The surface covered by this nanobody consisted mostly of two loop regions of the target, Immunity protein 22 of a polymorphic toxin system from Flavobacteriaceae. One loop was largely polar, and the other held a tryptophan among several acidic residues.

Target sequence: MDELHLWVGIFSGTEEEFHQLFDLTSFYNSQEGEDFERCGFCKYLNKNSYDNDFIGHVYIENDLQKLLDGLPSDQLTKDVLKYCKNNKLTNPNAMLYYGDEWLDGDSLAKEFEGLKYIGTFDWE

Starting nanobody: QLQLVESGGGLVQAGGSMRLSCAASRNIVDFYMGWHRQAPGKQRELVAKITDEKITYADSVKGRFTISRDNTKNTVYLQMNSLKVEDTAVYYCAAKDKNDADEYWGQGTQVTVSS

Structure prediction before any mutation:
């Protein structure tokens, strides 16, 4: 069973700055054992990298439905919409999901760059 | 860069016990370790894993299976007790690098539980 970790909230920077948090270029260009600057999400995870095939990061101002349309299922979109309403998160502009069954959500800081960690979900 | 070899599988009667071993080609301190299984015609599923602060079991094996690791021997074990016919599957050792996204898998070992 693959777990999907999910964050949603208000990122205070630009759209380009948001997506830069996930940039693995420095990791891919480094050689084994060489120091390199970890991306923002990597620092948050306390890892050198993450699996780029299982991540989504979306930045959309002032359109919660369009922001959440990037999620992999309609049920997930419904669940996250309910979370946002129940928690008075009325105008989020950023969302991130990451599929990693090895990642322990209990060990994660509850906030990443203004996005709140809202837990794990099934992919579908 | 990490090779995993499972052993200890075979034929066992329902109600019996079996211990699987997974030998790693190098030190495993920097790896999360786990066991998955795949029954014929089914998707591969998690059985057990060891991560930083906890051990996780699939609901179907809780109380019957125990995962452990011995970093000095670069080995991971799966003790399987009270085996059922539905535990019949190929069992795979898996490792996840704690620092990178890399995953490593063994070739698998067959476990067959007869009634």
């Amino acid at each position: 069973m693959d777990e999907l970790h999910l964050w949603v909230g208000i990122f205070s920077g630009t759209e380009e700055e948001f997506h830069q948090l996930f940039d693995l270029t420095s990791f891919y260009n480094s050689q084994e054992g060489e120091d390199f600057e970890r991306c923002g999400f990597c620092k948050y995870l306390n890892k050198n990298s993450y699996d780029n095939d299982f991540i989504g990061h979306v930045y959309i101002e002032n359109d919660l439905q369009k922001l959440l349309d990037g999620l992999p299922s309609d049920q997930l979109t419904k669940d996250v919409l309910k979370y946002c309403k129940n928690n008075k998160l009325t105008n989020p502009n950023a969302m991130l999901y990451y599929g990693d069954e090895w990642l322990d959500g209990d060990s994660l800081a509850k906030e990443f760059e203004g996005l709140k960690y809202i837990g794990t979900f099934d992919w579908e | 860069q990490l090779q995993l070899v499972e052993s200890g599988g075979g034929l066992v009667q329902a109600g019996g016990s079996m211990r699987l071993s997974c030998a790693a080609s190098r030190n495993i301190v920097d790896f999360y370790m786990g066991w998955h299984r795949q029954a014929p015609g089914k998707q591969r599923e998690l059985v057990a894993k060891i991560t930083d602060e906890k051990i996780t079991y699939a609901d179907s094996v809780k109380g019957r299976f125990t995962i452990s690791r011995d970093n000095t021997k670069n080995t991971v074990y799966l003790q399987m007790n009270s085996l059922k016919v539905e535990d019949t599957a190929v069992y795979y050792c898996a490792a996840k690098d704690k620092n990178d996204a890399d995953e490593y898998w063994g070739q698998g070992t067959q476990v067959t539980v007869s009634s």

Residues were numbered sequentially along each chain, with no antibody numbering scheme. All structures and outcomes here were computed rather than measured, so real binding may differ.

In the starting model, target W102 lay against binder Y32, K49, A94 and K96 and formed a hydrogen bond with binder E103. Around it, binder K96 made a salt bridge with target D100, binder H36 and K49 hydrogen-bonded to target E101, and binder K54 paired with target D104 and D106. Binder CDR3 residues 98 to 101 followed the polar loop, target K47 to D51, and also reached target F27. Each design was compared with the baseline, the best sequence up to that point, which at first was the starting nanobody.

Predicted affinity following M33L, in CDR1, turned out essentially unchanged. The methionine had only grazed target W102, and the similarly hydrophobic leucine did the same. Binder K54 stopped resting against target D104, at no apparent cost. The starting sequence remained the baseline.

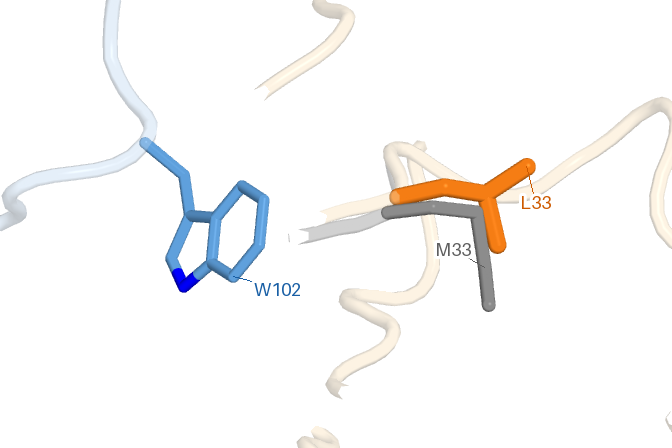
Binder M33L beside target W102, with the old side chain in gray, the new one in orange and the target residue in blue. Throughout, dashed lines are the polar contacts of just the one model drawn; a bond that most other predictions lack is treated as absent in the text.

When K98G/D100Y was made in CDR3, the baseline was predicted to be the better binder by far. The backbone of binder K98 had hydrogen-bonded to target K47, while binder D100 had touched target F27 and hydrogen-bonded to target N48. The variant could not be placed reliably on the target. Glycine may have loosened the loop, or tyrosine may not have fitted the aspartate's site, but the two effects could not be separated.

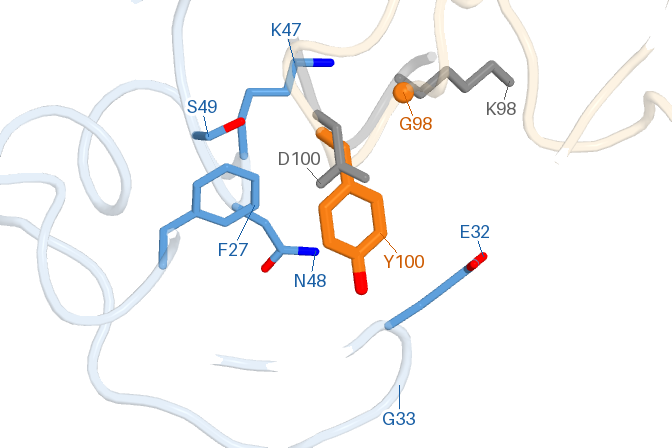
Binder K98G/D100Y, with target residues including F27, K47, N48 and S49.

Modelled binding with G34L/N99D worsened sharply. Binder G34, in CDR1, had been in marginal contact with target W102, and binder N99, in CDR3, had made backbone hydrogen bonds with the backbone of target N48 and S49. No dependable arrangement of the complex emerged. Leucine added bulk where there had been no side chain, and aspartate brought a negative charge toward an acidic target, so either could have contributed.

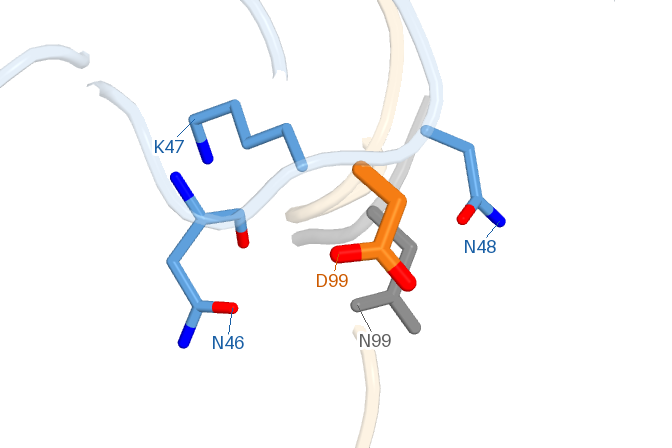
Binder N99D laid onto the earlier design's pose, near target N46, K47 and N48.

Computed affinity after Y32H, in CDR1, stayed about the same. Histidine lay against target W102 as the tyrosine had, which suggested that a smaller aromatic ring could serve there. Elsewhere, binder H36 gained contact with that tryptophan, while binder D100 lost its hydrogen bond to target N48. The replacement was not kept.

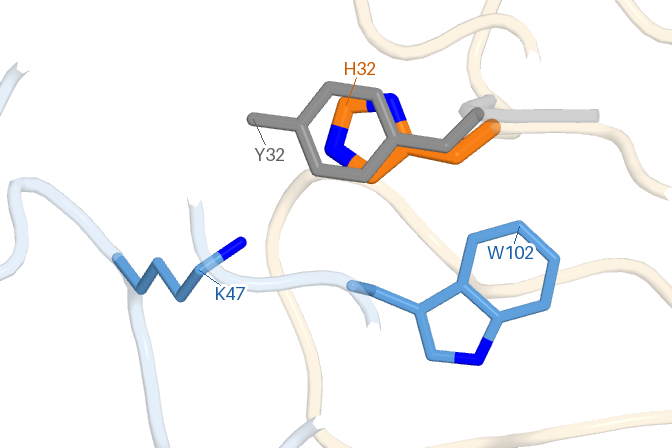
Binder Y32H with target K47 and W102.

Against K49F, in CDR2, the baseline was expected to be much the stronger binder. The lysine had done two jobs, hydrogen-bonding to the backbone of target E101 and lying alongside target W102. Phenylalanine offered a hydrophobic surface but no side-chain donor for that bond, and its rigid ring may have fitted poorly. This remained an inference, because the variant's position on the target was uncertain.

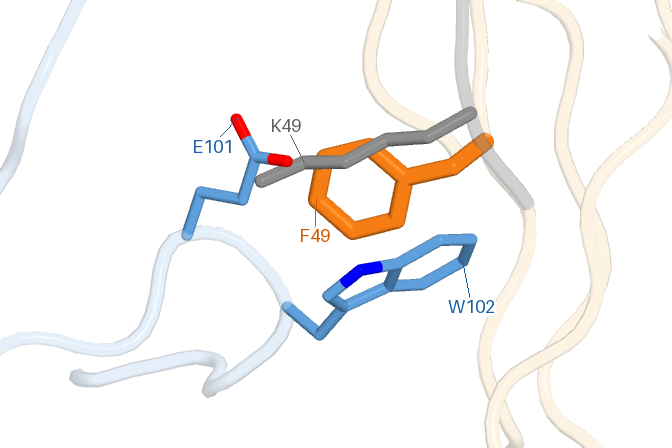
Binder K49F next to target E101 and W102.

Predicted binding with G34F alone worsened greatly. The CDR1 glycine had just brushed target W102, and with phenylalanine in its place the model gave no convincing complex. Together with the earlier design containing G34L, this suggested that binder position 34 had little room for a large side chain, whether against the target or within the nanobody itself.

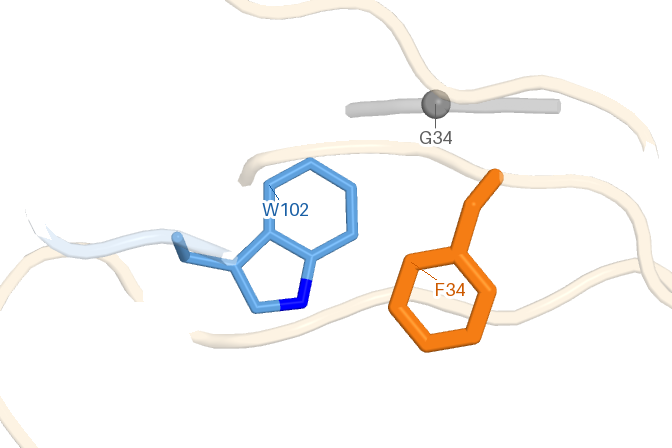
Binder G34F and target W102.

Affinity following K96I/N99Y, both in CDR3, was computed to be far lower. Binder K96 had combined a salt bridge to target D100 with packing against target W102, and binder N99 had paired with the backbone of target N48 and S49. The new contacts could not be established. Isoleucine could not form the salt bridge, which made it a plausible cause, although this design alone did not separate it from the tyrosine.

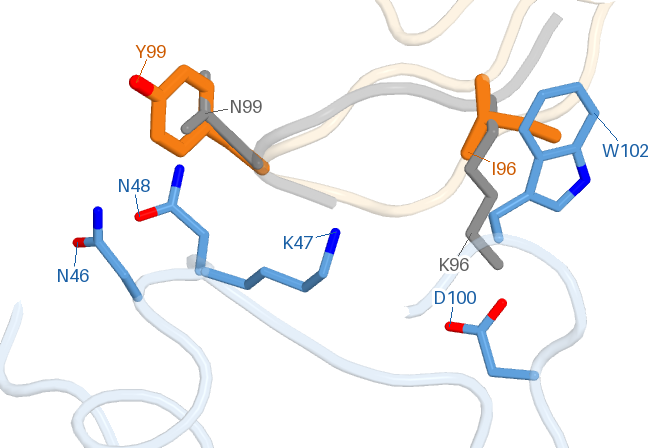
Binder K96I/N99Y with target N46, K47, N48, D100 and W102.

With K54N/D97Q in place, the design fell far short of the baseline in predicted binding. Binder K54, in CDR2, had formed salt bridges with target D104 and D106, whereas binder D97, in CDR3, had no consistent contact with the target. The variant had no well-defined binding mode. Removing a positive charge from an acidic patch was one likely explanation, but the aspartate might also have helped to shape CDR3.

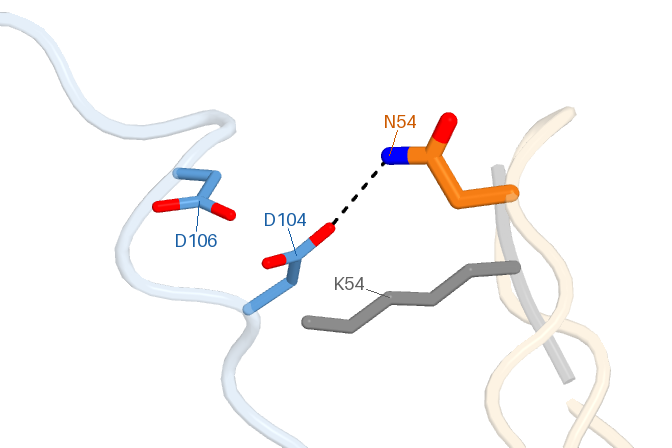
Binder K54N facing target D104 and D106.

Modelled binding with K96R improved. Arginine kept both the salt bridge to target D100 and the packing against target W102, although binder A101 lost its backbone hydrogen bond to target S49 and its contact with target D51. The contacts alone did not explain the gain. Possibly the broad, flat guanidinium group suited a site between a carboxylate and an aromatic ring better than the lysine's amine did. K96R became part of the baseline.

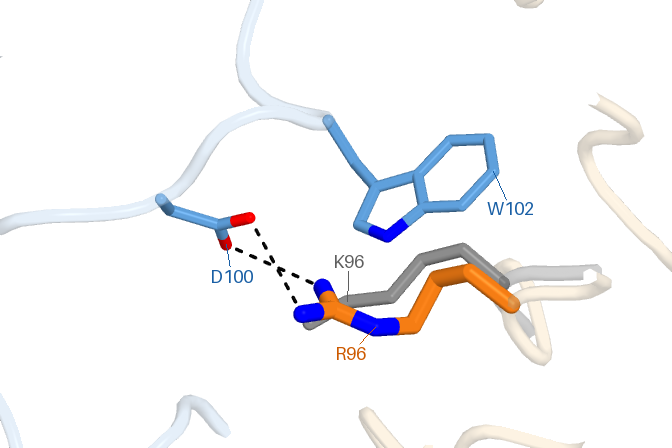
Binder K96R with target D100 and W102.

Expected affinity following K98L, in CDR3, turned out much lower. Binder K98 had bonded to target K47 through its backbone, which leucine could in principle also do, yet the variant found no reliable placement. That bond therefore did not account for the loss. The lysine may have mattered for the loop's conformation or for its charge near an acidic target, and the earlier design containing K98G fitted either reading.

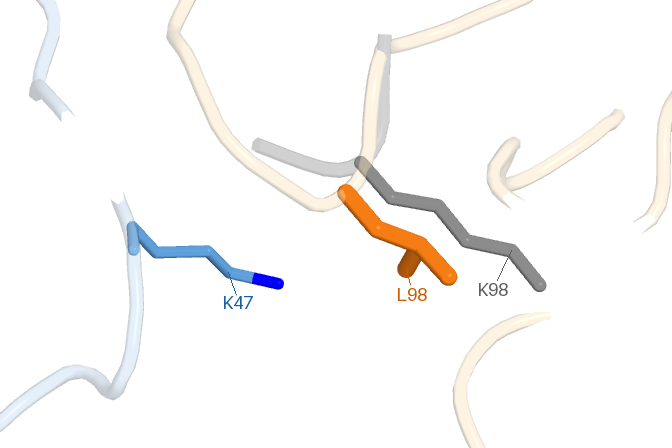
Binder K98L near target K47.

When R96Y was introduced, the baseline was predicted to remain the better binder by a wide margin. The arginine had paired with target D100 while resting on target W102. Tyrosine could offer a ring to the tryptophan but no charge to the aspartate, and the complex could no longer be modelled with confidence. The result pointed to a preference for a positive charge at binder position 96.

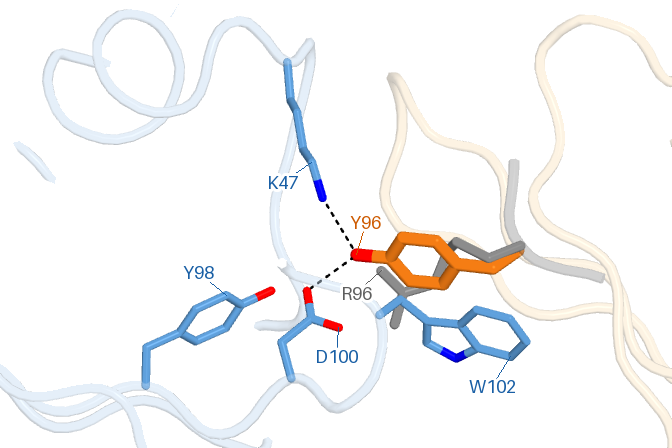
Binder R96Y among target K47, Y98, D100 and W102.

Computed binding with N99Y alone held about level. Tyrosine preserved the backbone hydrogen bonds to target N48 and S49, though it lacked the packing against target N48 that the asparagine showed in this baseline. Main-chain bonds can survive a change of side chain, which probably explained the tolerance. It also made K96I the likelier cause of the earlier K96I/N99Y result. The tyrosine was not carried forward.

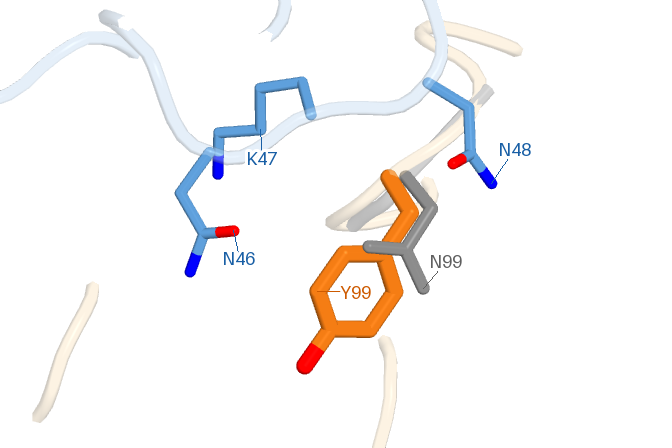
Binder N99Y alongside target N46, K47 and N48.

Predicted affinity following N99W turned out higher. Tryptophan retained the same backbone pairing with target N48 and S49, and it lay against both target K47 and N48, where the asparagine had packed against N48 alone. Since tyrosine had brought no gain, an aromatic ring as such seemed insufficient, and the larger indole may have covered more of the loop. N99W joined K96R in the baseline.

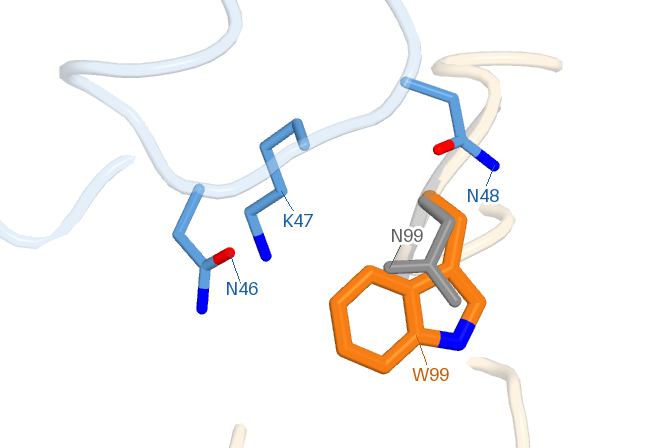
Binder N99W alongside target N46, K47 and N48.

Set against R96N, the baseline was expected to be the better binder. Asparagine still touched target W102, but the salt bridge to target D100 was gone. Binder Y32 also lost a hydrogen bond that it had by then formed with target K47, binder W99 shifted from target K47 and N48 to N46, and binder A94 gained contact with target W102. Packing on the target's tryptophan apparently could not make up for the missing charge pair and the accompanying shifts.

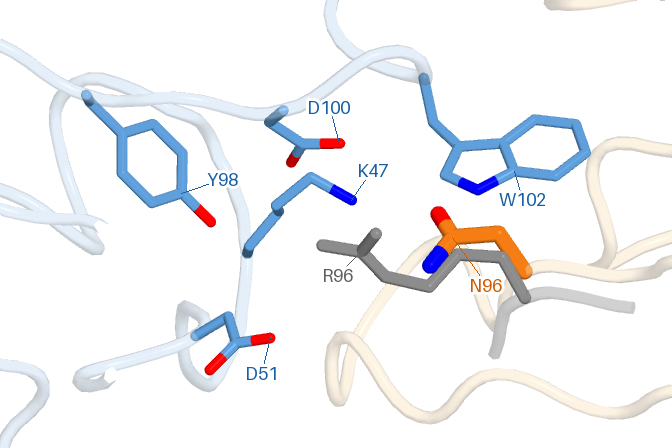
Binder R96N among target K47, D51, Y98, D100 and W102.

Modelled binding with M33L/T51I improved. In CDR2, binder T51 had scarcely reached target W102, whereas isoleucine packed against it, presenting a nonpolar side chain to the indole. Binder L33 remained as peripheral to that ring as the methionine had been. Binder A94 gained contact with the tryptophan, and binder K49 lost it. Because M33L alone had been neutral, T51I was the likelier source of the gain, though it was never tested by itself. Both replacements entered the baseline.

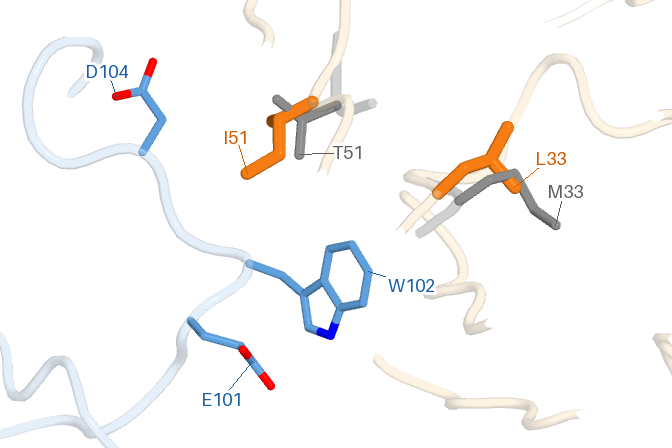
Binder M33L/T51I with target E101, W102 and D104.

Computed affinity after K49R/R96Y came out lower. Binder R49 kept the hydrogen bond to the backbone of target E101, added a salt bridge to that residue, and lay against both it and target W102. Binder Y96 touched target D100 and W102, but offered the aspartate a hydrogen bond in place of a salt bridge. Binder Y32 lost its bond to target K47, while binder W99 gained contact with target N46. Given the earlier R96Y result, the lost charge at binder position 96 probably outweighed the new contacts, and the effect of K49R alone remained unknown. Neither replacement was kept.

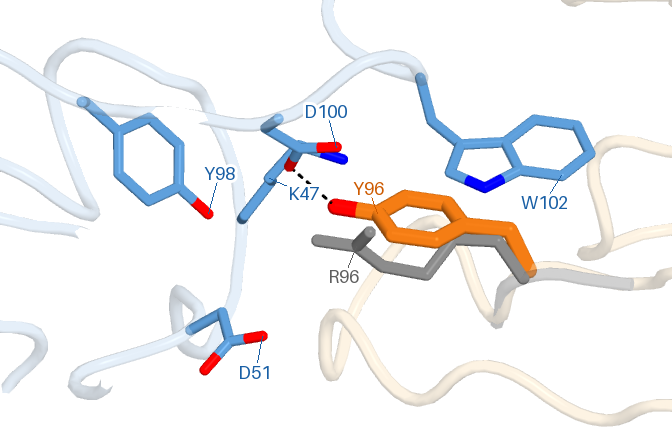
Binder R96Y with target K47, D51, Y98, D100 and W102.

The best design overall was M33L/T51I/K96R/N99W. It was predicted to bind far better than the starting nanobody, and its interface was modelled with moderate confidence.

Final nanobody: QLQLVESGGGLVQAGGSMRLSCAASRNIVDFYLGWHRQAPGKQRELVAKIIDEKITYADSVKGRFTISRDNTKNTVYLQMNSLKVEDTAVYYCAARDKWDADEYWGQGTQVTVSS

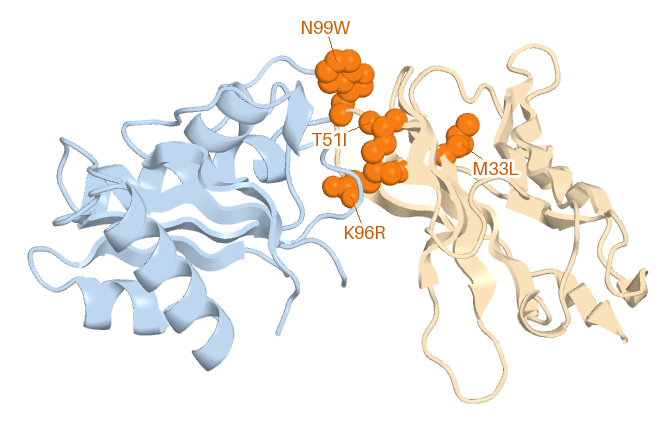
The whole final complex, with the target in pale blue, the binder in pale orange and the side chains that differ from the start as orange spheres.

Taken together, the predictions favored a binder that surrounded target W102 and met the neighboring acids with positive charge. Binder position 96 did both, with arginine preferred over lysine. Around the tryptophan, the favored binder had an aromatic ring at 32, alanine at 94 and, probably to its benefit, isoleucine at 51, with a hydrogen bond from its E103. Binder H36 and K49 supplied hydrogen bonds to target E101, and binder K54 supplied the charge for target D104 and D106.

Along the target's polar loop, the predictions favored keeping the backbone bonds of binder positions 98 and 99, with lysine at the first and tryptophan at the second, although the indole's extra packing was not seen in the final model. Binder D100 and A101 completed that edge against target F27, N48 and Y50. The changes to avoid in the binder, as far as the predictions went, were a neutral residue at 96, bulk at 34, phenylalanine at 49 and loss of the lysine at 98. Replacing binder K54, D97 or D100, or putting aspartate at 99, also looked risky, but that evidence came only from paired replacements.